# A nanobody against the acidic face of a ubiquitin-like domain

The starting design was a 117-residue nanobody that sat, largely by its CDR2, against a short helix and the neighbouring loops of a ubiquitin-like domain-containing protein from Saccharomycetales.

Target sequence: MSEPAQSNGQTPDVKPDVKPDVKTETHINLKVSDGSSEIFFKIKRTTPLKRLMEAFAKRQGKEMNSLRFLYDGIRVQADQTPEDLDMEDNDIIEAHREQIGGSFAC

Starting nanobody: EVQLVESGGGLVQPGGSLTLSCAASGFTISNSRLAWYRQAPGKKRELVAFISVGGIPNYMDSVKGRFTISRDNAKNSVYLQMNSLRAEDTAVYYCAAMDKYTREYSWGQGTLVTVSS

Backbone model:
């Protein structure tokens, strides 16, 4: 990969001044962690995160609605996509138990 | 040259409203995810809200329904409308931008919001 830019007085360590016409990868890798388990998912940027949330919950033996999923401290909604959240490859989603009071059912 | 400058902070009574503004210079925000963070005295900085390049807002639970983040790419600015303010919202609020393609982060210097009687 040619890192050195050469002409017109820019330093070699400065990133090129490039207009944003770069393609976006169709799939990204996301890590989901509940503090004791980590699962990696590769999903399309346009796929609702519901699939990831359901898959993680199933692996934990839990209902999806018994967990809340946080991206950088913000709750992720099931109908949102990685594109909706501008997620990057290798981003992390934290899974936490939902606070559920007084019910014996999920 | 690259700057984010917040404004609109101040002293407000509980239940009041403020609009924070953040103007970018030296780059265009059109390819950036934009966010507001806050840091209360003695606490760690926390993400309050962010708005994607495509304009999809996201909020921390405690401000959902009270705060609205918006972006105006033509004015190169991001806003935080804060309604129904409470004492717990007192903090220095920081504007942040992450360029989607270069992944560079830019931060403002912060604007103080004090909610007090």
């Amino acid at each position: 990969m040619s890192e050195p830019a050469q002409s017109n007085g820019q330093t070699p360590d400065v990133k090129p001044d490039v207009k944003p016409d770069v393609k976006t990868e169709t799939h990204i890798n996301l890590k989901v962690s509940d503090g004791s388990s980590e699962i990696f998912f590769k999903i399309k940027r346009t796929t609702p995160l519901k699939r990831l949330m359901e898959a993680f919950a199933k692996r934990q033996g839990k209902e999806m609605n018994s967990l809340r999923f946080l991206y950088d401290g913000i709750r992720v909604q099931a109908d949102q996509t990685p594109e909706d959240l501008d997620m990057e490859d290798n981003d992390i989603i934290e899974a936490h138990r939902e606070q559920i009071g007084g019910s014996f059912a999920c | 040259e690259v700057q984010l400058v917040e404004s609109g902070g101040g002293l407000v009574q509980p239940g009041g409203s403020l609009t924070l503004s953040c103007a970018a210079s030296g780059f265009t925000i059109s390819n950036s995810r934009l966010a507001w963070y806050r840091q209360a005295p003695g606490k760690k900085r926390e993400l309050v809200a962010f708005i994607s390049v495509g304009g999809i807002p996201n909020y921390m639970d405690s401000v959902k329904g009270r705060f609205t983040i918006s972006r105006d790419n033509a004015k190169n600015s991001v806003y935080l409308q804060m309604n129904s303010l409470r004492a717990e919202d007192t903090a220095v609020y920081y504007c942040a931008a992450m360029d989607k393609y270069t992944r560079e982060y830019s931060w403002g210097q912060g604007t103080l919001v004090t909610v007090s009687s």

Residues are numbered sequentially along each chain, not by an antibody scheme. The nanobody's Phe50 and framework Leu47 met the target around Ile74, while its Ser52, Val53, Ile56 and Asn58 lined the target's Gln80 to Asp86 stretch. Arg33 of CDR1 hydrogen-bonded to target Tyr71, and Arg103 of CDR3 rested on target Glu88. All structures and binding effects here were computed and would need confirmation by experiment.

## CDR2 beside target Asp84 and Asp86

The first mutant had isoleucine in place of Val53 and threonine in place of Ile56. Val53 had lain against target Asp86, hydrogen-bonding to it through the backbone, and Ile56 against target Asp84. The pair was best regarded as neutral for predicted binding and was not kept. Both new residues preserved those contacts, probably because a backbone bond tolerates modest side-chain changes and threonine retains isoleucine's branching.

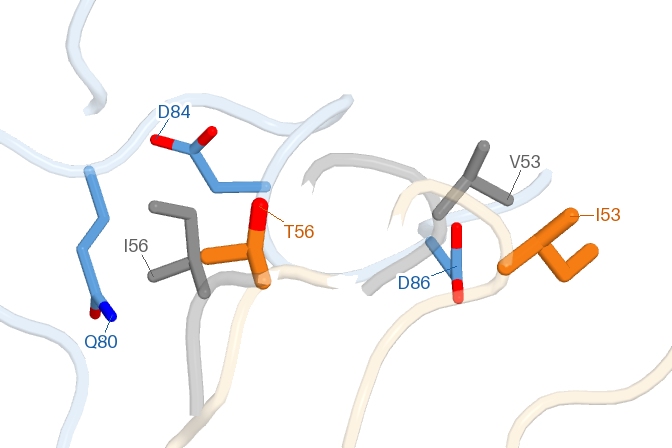
Isoleucine in place of Val53 and threonine in place of Ile56, with old side chains gray, new ones orange, and target Gln80, Asp84 and Asp86 blue. Here and below, any dashes link polar atoms that lie close in one sampled model; the text counts only contacts that most of the models share.

Next came asparagine in place of Ser52, which had hydrogen-bonded to the backbone of target Asp84 and touched Asp86. The nanobody ended up a weaker predicted binder, so serine stayed. The mutant could not be placed reliably on the target; the longer amide may have fitted poorly so near the target backbone.

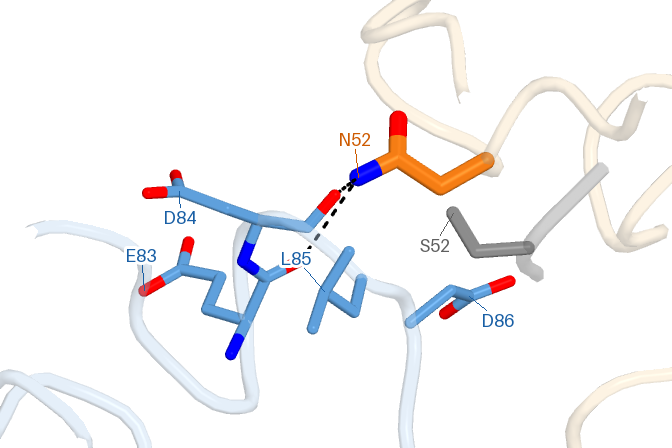
Asparagine in place of Ser52, beside target Glu83, Asp84, Leu85 and Asp86.

Threonine in place of Ser52 was then paired with asparagine in place of Ile56, changing both neighbours of target Asp84. The combination was computed to be binding-neutral, and the starting design remained the running best. Thr52 lost the hydrogen bond but lay against target Leu85 and Asp86, while Asn56 only grazed Asp84. The added packing may have offset the losses.

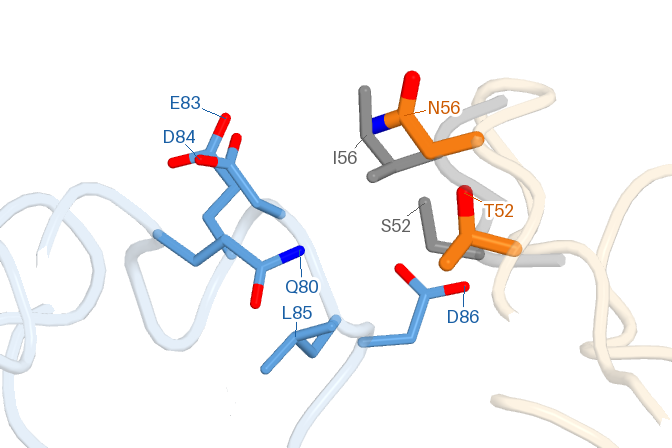
Threonine in place of Ser52 and asparagine in place of Ile56, near target Asp84, Leu85 and Asp86.

## CDR3 and the edge of CDR2

Glycine in place of Arg103 removed the side chain that had rested on target Glu88. When it was introduced into the running best, predicted binding declined, and arginine was retained. No dependable complex emerged, but the loss of a positive charge beside an acidic surface, or a more flexible CDR3, could have been responsible.

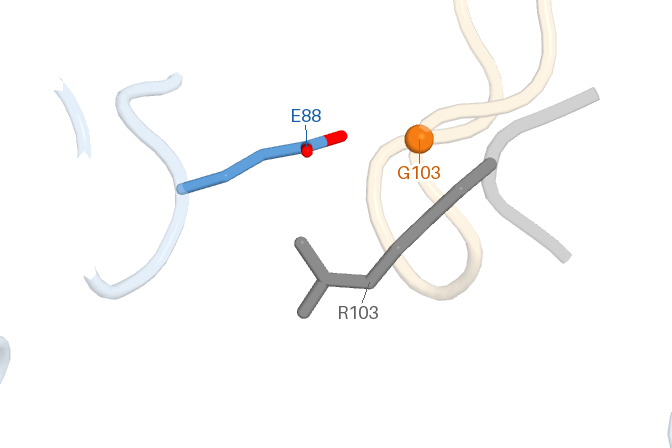
Glycine in place of Arg103, beside target Glu88.

Another mutant carried tyrosine in place of Ile56, which touched target Asp84, and serine in place of Pro57, which had no lasting contact. Applied to this binder, the pair was predicted to be detrimental and was dropped. Its placement was uncertain. The aromatic ring may have been too bulky, or removing proline may have loosened the loop.

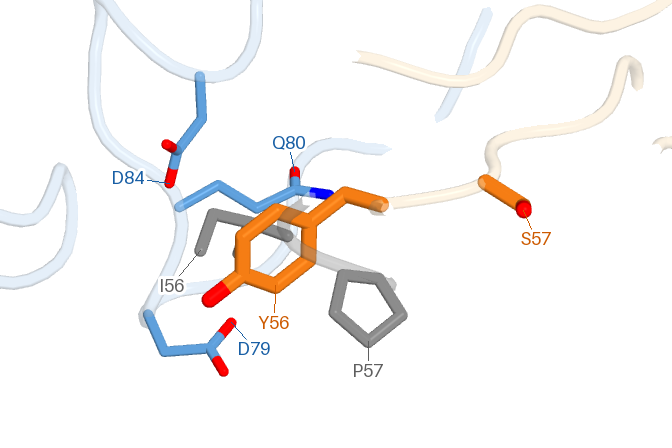
Tyrosine in place of Ile56 and serine in place of Pro57, near target Asp79, Gln80 and Asp84.

Serine in place of Ile56, again beside target Asp84, came with arginine in place of Met98, a CDR3 residue that only brushed target Asp86 and Glu88. Given these mutations, binding was expected to improve, and the mutant became the running best. Ser56 added a hydrogen bond to Asp84, while Arg98 hydrogen-bonded to the Asp86 backbone and formed a salt bridge with Glu88. A hydroxyl and a cation both plausibly suited this acidic patch, though their contributions could not be separated.

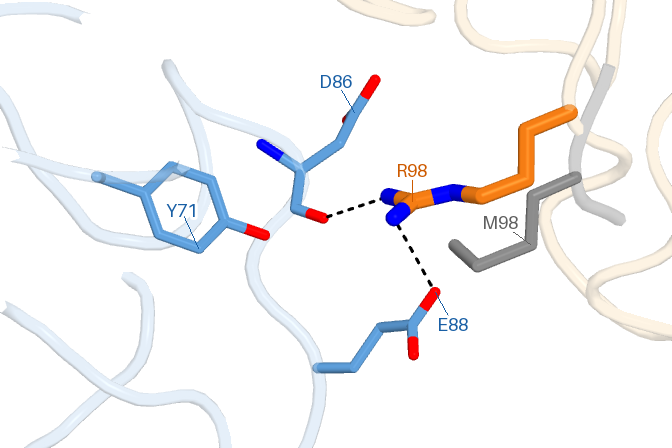
Arginine in place of Met98, with target Tyr71, Asp86 and Glu88.

## The hydrophobic patch and its border

Histidine in place of Phe50 changed the ring that covered target Tyr71, Ile74 and Leu85. It amounted to a large downgrade in predicted binding and was rejected. Although no trustworthy structure resulted, the smaller, more polar imidazole was probably a poor partner for these largely nonpolar side chains.

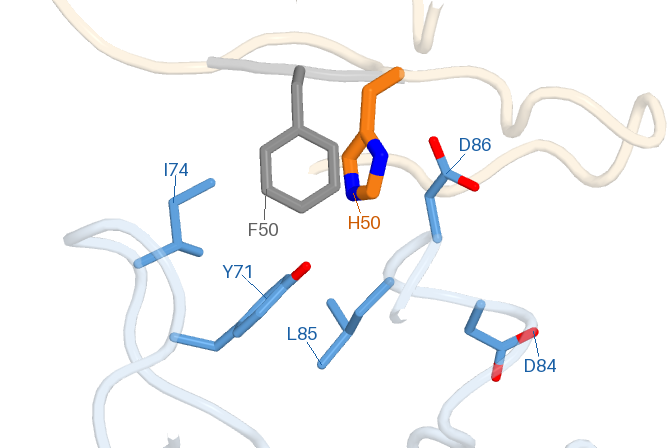
Histidine in place of Phe50, facing target Tyr71, Ile74 and Leu85.

Asparagine in place of Ser52 returned alongside tyrosine in place of Pro57. The serine still bonded to the target's Asp84 backbone, and the proline just reached its Gln80. The nanobody ended up a far weaker predicted binder, and neither mutation was kept. Its contacts were unresolved. Asparagine had already been unfavorable alone, and losing proline may have added to the cost.

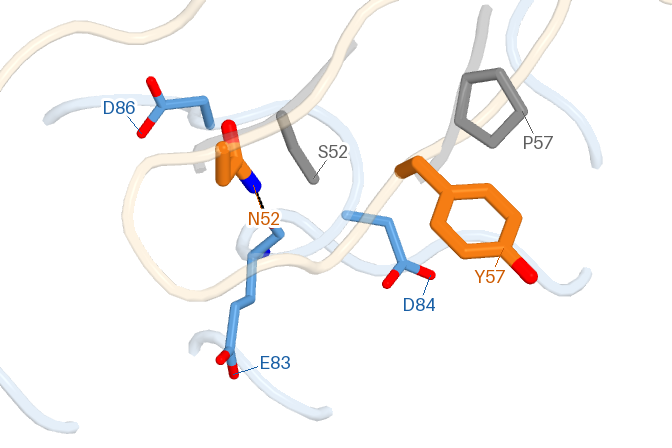
Asparagine in place of Ser52 and tyrosine in place of Pro57, near target Glu83, Asp84 and Asp86.

Histidine in place of Ser52, the partner of target Asp84, was combined with serine in place of Asn58, which had hydrogen-bonded to target Gln80 and touched Leu85. This was a large loss for computed binding and was discarded. With no reliable model of the complex, the likely causes were a ring crowding position 52, a serine too short to reach Gln80, or both.

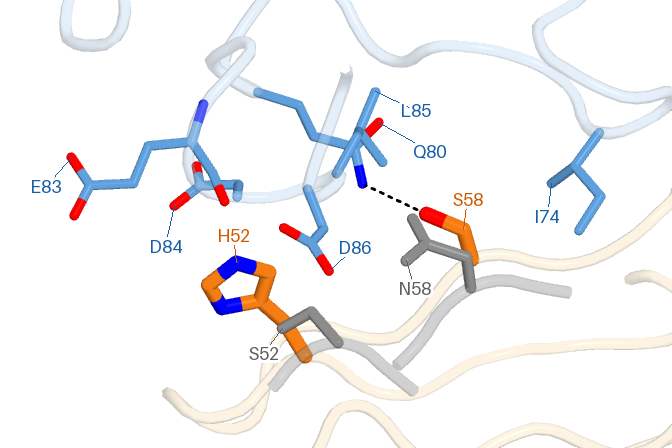
Histidine in place of Ser52 and serine in place of Asn58, near target Gln80, Asp84, Leu85 and Asp86.

## CDR1 at the periphery

Asparagine in place of Ser32 altered a residue with no persistent target contact. On its introduction, predicted binding improved, and this mutant became the running best. Asn32 made no persistent contact either, so the contacts did not explain the gain.

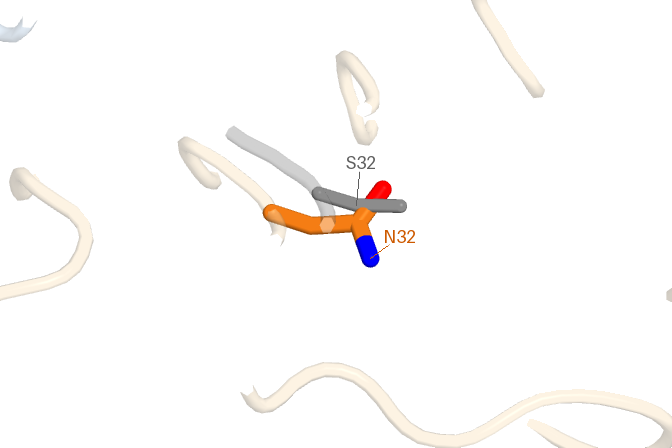
Asparagine in place of Ser32, with no target residue near enough to be drawn.

## CDR2 and the flanks of CDR3

Threonine in place of Ser56 was paired with histidine in place of Tyr105. In the running best, the serine lay against target Asp84 and the tyrosine skimmed target Asp72. The pair was predicted to be strongly detrimental and was not adopted. No clear binding arrangement was found. Threonine had been tolerated at position 56 earlier, which cast suspicion on histidine, but that comparison had been with isoleucine in a different background.

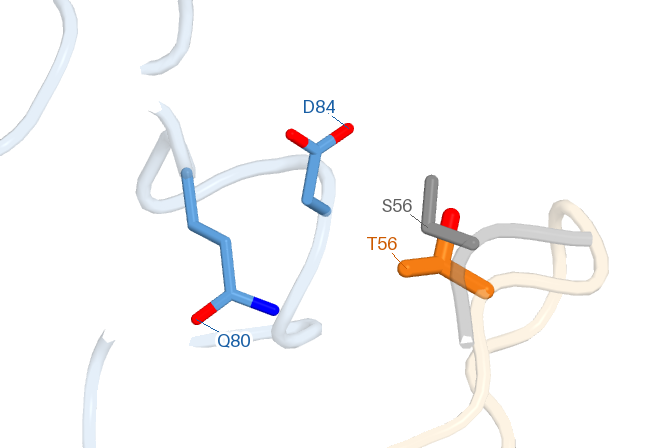
Threonine in place of Ser56, beside target Gln80 and Asp84.

The next mutant had leucine in place of Ser52 and tryptophan in place of Tyr105. The serine now only grazed target Glu83, Asp84 and Asp86, as the tyrosine did Asp72. Given this pair, binding was expected to be greatly diminished, and the running best stood. The complex could not be modelled with confidence, but either larger, nonpolar side chain may have been ill suited to its acidic neighbours.

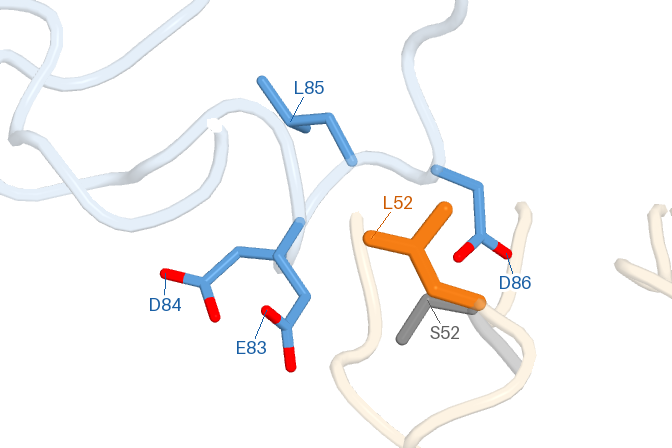
Leucine in place of Ser52, laid onto the earlier design's pose beside target Glu83, Asp84, Leu85 and Asp86.

Threonine in place of Ser52, at the same light contact, accompanied leucine in place of Lys100, which had just reached target Glu88. The result was a downgrade in predicted binding and was set aside. Yet Thr52 lay against target Leu85 and Asp86, Leu100 met Asp86, and the nanobody's Arg98 hydrogen-bonded to Tyr71 and recovered a lapsed salt bridge with Glu88. These gains did not explain the decline, although removing a positive charge near an acidic surface may have outweighed them.

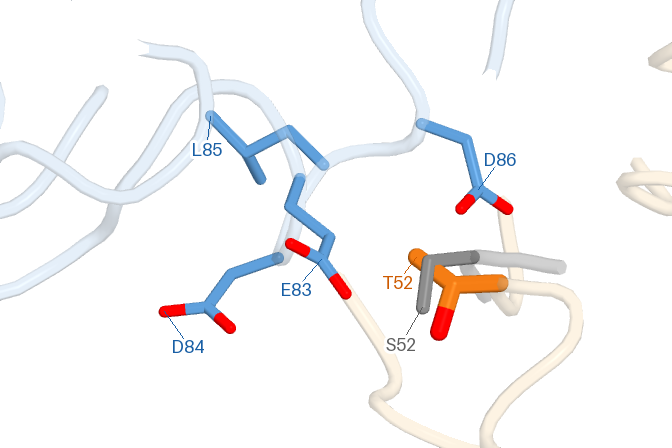
Threonine in place of Ser52, beside target Glu83, Asp84, Leu85 and Asp86.

Isoleucine in place of Val53, against target Asp86, was then combined with aspartate in place of Tyr105, at the fringe of target Asp72. The nanobody ended up a stronger predicted binder and became the running best. Ile53 kept valine's packing and backbone bond, and Asp105 made no stable target contact. The nanobody's Arg98, however, exchanged its bond to the Asp86 backbone for a salt bridge with Asp72. Since isoleucine had earlier appeared in a neutral mutant, aspartate may have helped by rearranging CDR3, though neither mutation was tested alone.

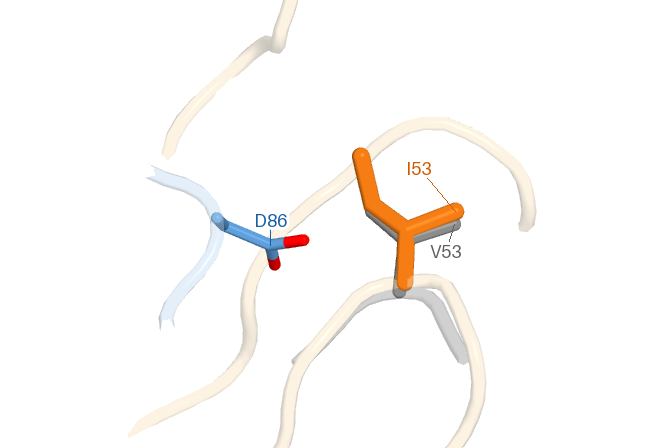
Isoleucine in place of Val53, against target Asp86.

## The centre and its surrounding charges

Histidine in place of Ser52 was joined by lysine in place of Arg103. The serine now rested on target Asp86, while the arginine lay along target Glu88 and formed a salt bridge with Asp91. When both entered the running best, predicted binding fell steeply, and neither was retained. The binding geometry was left undefined. Histidine may have crowded position 52, and lysine, despite its charge, lacks arginine's reach and broad hydrogen-bonding group.

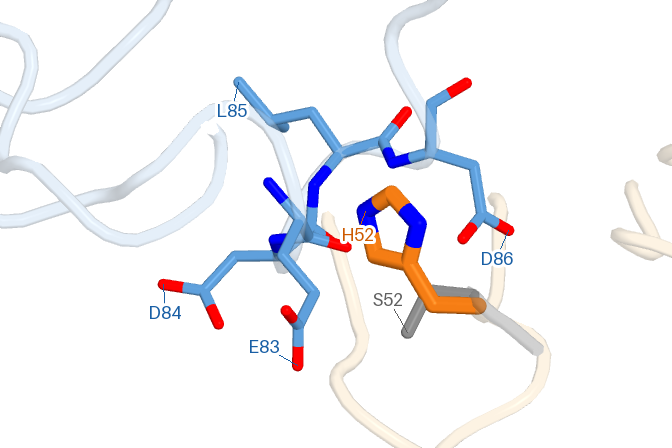
Histidine in place of Ser52, superimposed on the earlier design's pose near target Asp84, Leu85 and Asp86.

Tryptophan in place of Phe50, over target Tyr71, Ile74 and Leu85, came with arginine in place of Lys100, which brushed target Glu88. Together they were predicted to be highly detrimental and were rejected. Trp50 covered the same patch, but the nanobody's Leu47 lost contact with target Asp72. Arg100 formed salt bridges with target Asp86 and Glu88 while pressing against the positively charged target Lys23. That repulsion, or displacement by the larger ring, may have outweighed the new bridges.

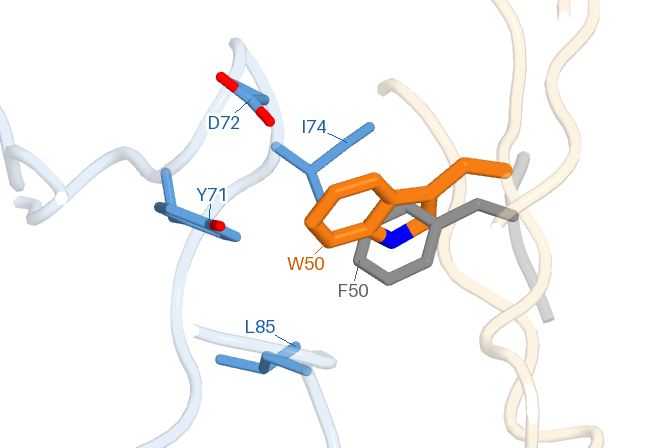
Tryptophan in place of Phe50, with target Tyr71, Asp72, Ile74 and Leu85.

Proline in place of Arg33 replaced a residue that by now formed a salt bridge with target Asp72 and touched Asp86. Given this mutation, much poorer binding was expected, and arginine stayed. No credible placement was obtained. Proline removes both the charge and a backbone hydrogen-bond donor, so it may have disturbed the local fold as well as the contact.

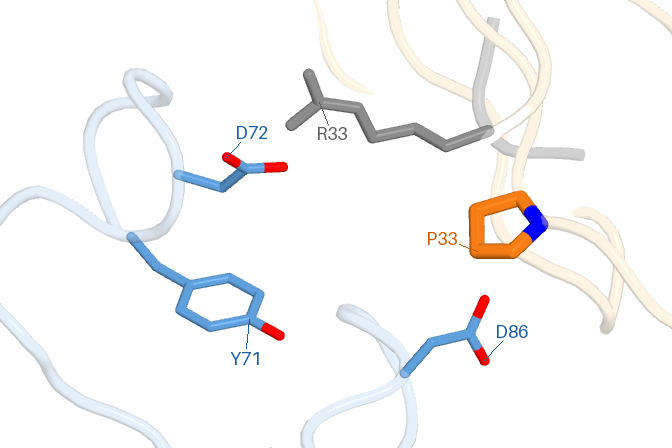
Proline in place of Arg33, near target Tyr71, Asp72 and Asp86.

Lysine in place of Ser52, beside target Asp86, was paired with asparagine in place of Arg98, the salt-bridge partner of target Asp72. The pair counted as a major downgrade in predicted binding and was dropped. Its contacts could not be established. Asparagine cannot form a salt bridge, and lysine, although complementary in charge, was probably too long for position 52.

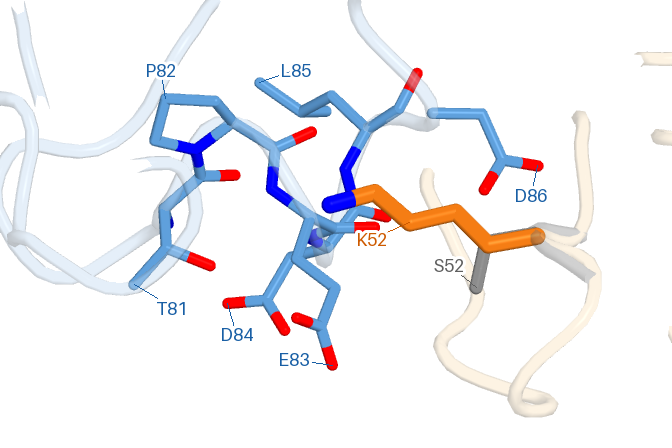
Lysine in place of Ser52, overlaid on the earlier design's pose near target Glu83, Asp84, Leu85 and Asp86.

## The interface as a whole

The best design overall differed from the start by Asn32, Ile53, Ser56, Arg98 and Asp105. It was predicted to bind far better than the starting nanobody, with moderate confidence in the modelled interface.

Final nanobody: EVQLVESGGGLVQPGGSLTLSCAASGFTISNNRLAWYRQAPGKKRELVAFISIGGSPNYMDSVKGRFTISRDNAKNSVYLQMNSLRAEDTAVYYCAARDKYTREDSWGQGTLVTVSS

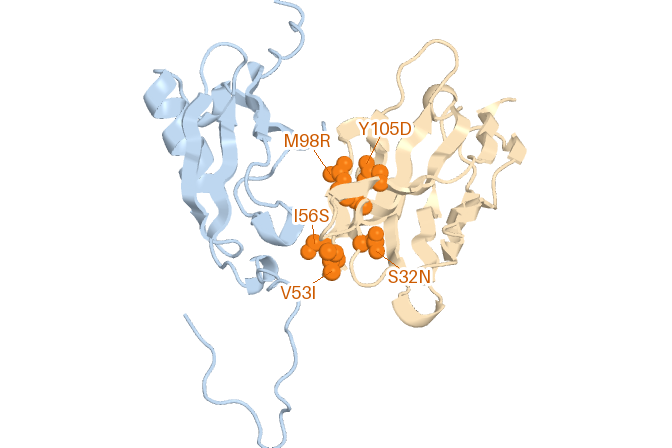
The final complex, with the target pale blue, the nanobody pale orange and the side chains changed from the start as orange spheres.

The predictions favored a hydrophobic centre bordered by arginines. Phe50 covered target Tyr71, Ile74 and Leu85, with Leu47 alongside. Arg33 and Arg98 paired with target Asp72, and Arg103 with target Asp91 while resting on Glu88. Framework Asp61 supplied the opposite charge for target Arg75. Along CDR2, the favored design had small hydroxyl side chains at positions 52 and 56, a branched residue at 53 whose backbone bonded to target Asp86, and an amide at 58 for target Gln80. Asn32 and Asp105 accompanied predicted gains without steady contacts of their own.

The predictions disfavored histidine at position 50 and the loss of arginine at 33 or 103. Every mutant with a side chain larger than threonine at 52 also fared worse, although only asparagine was tested alone. Positive charge generally appeared to suit this target, provided it had room and stayed clear of the target's Lys23.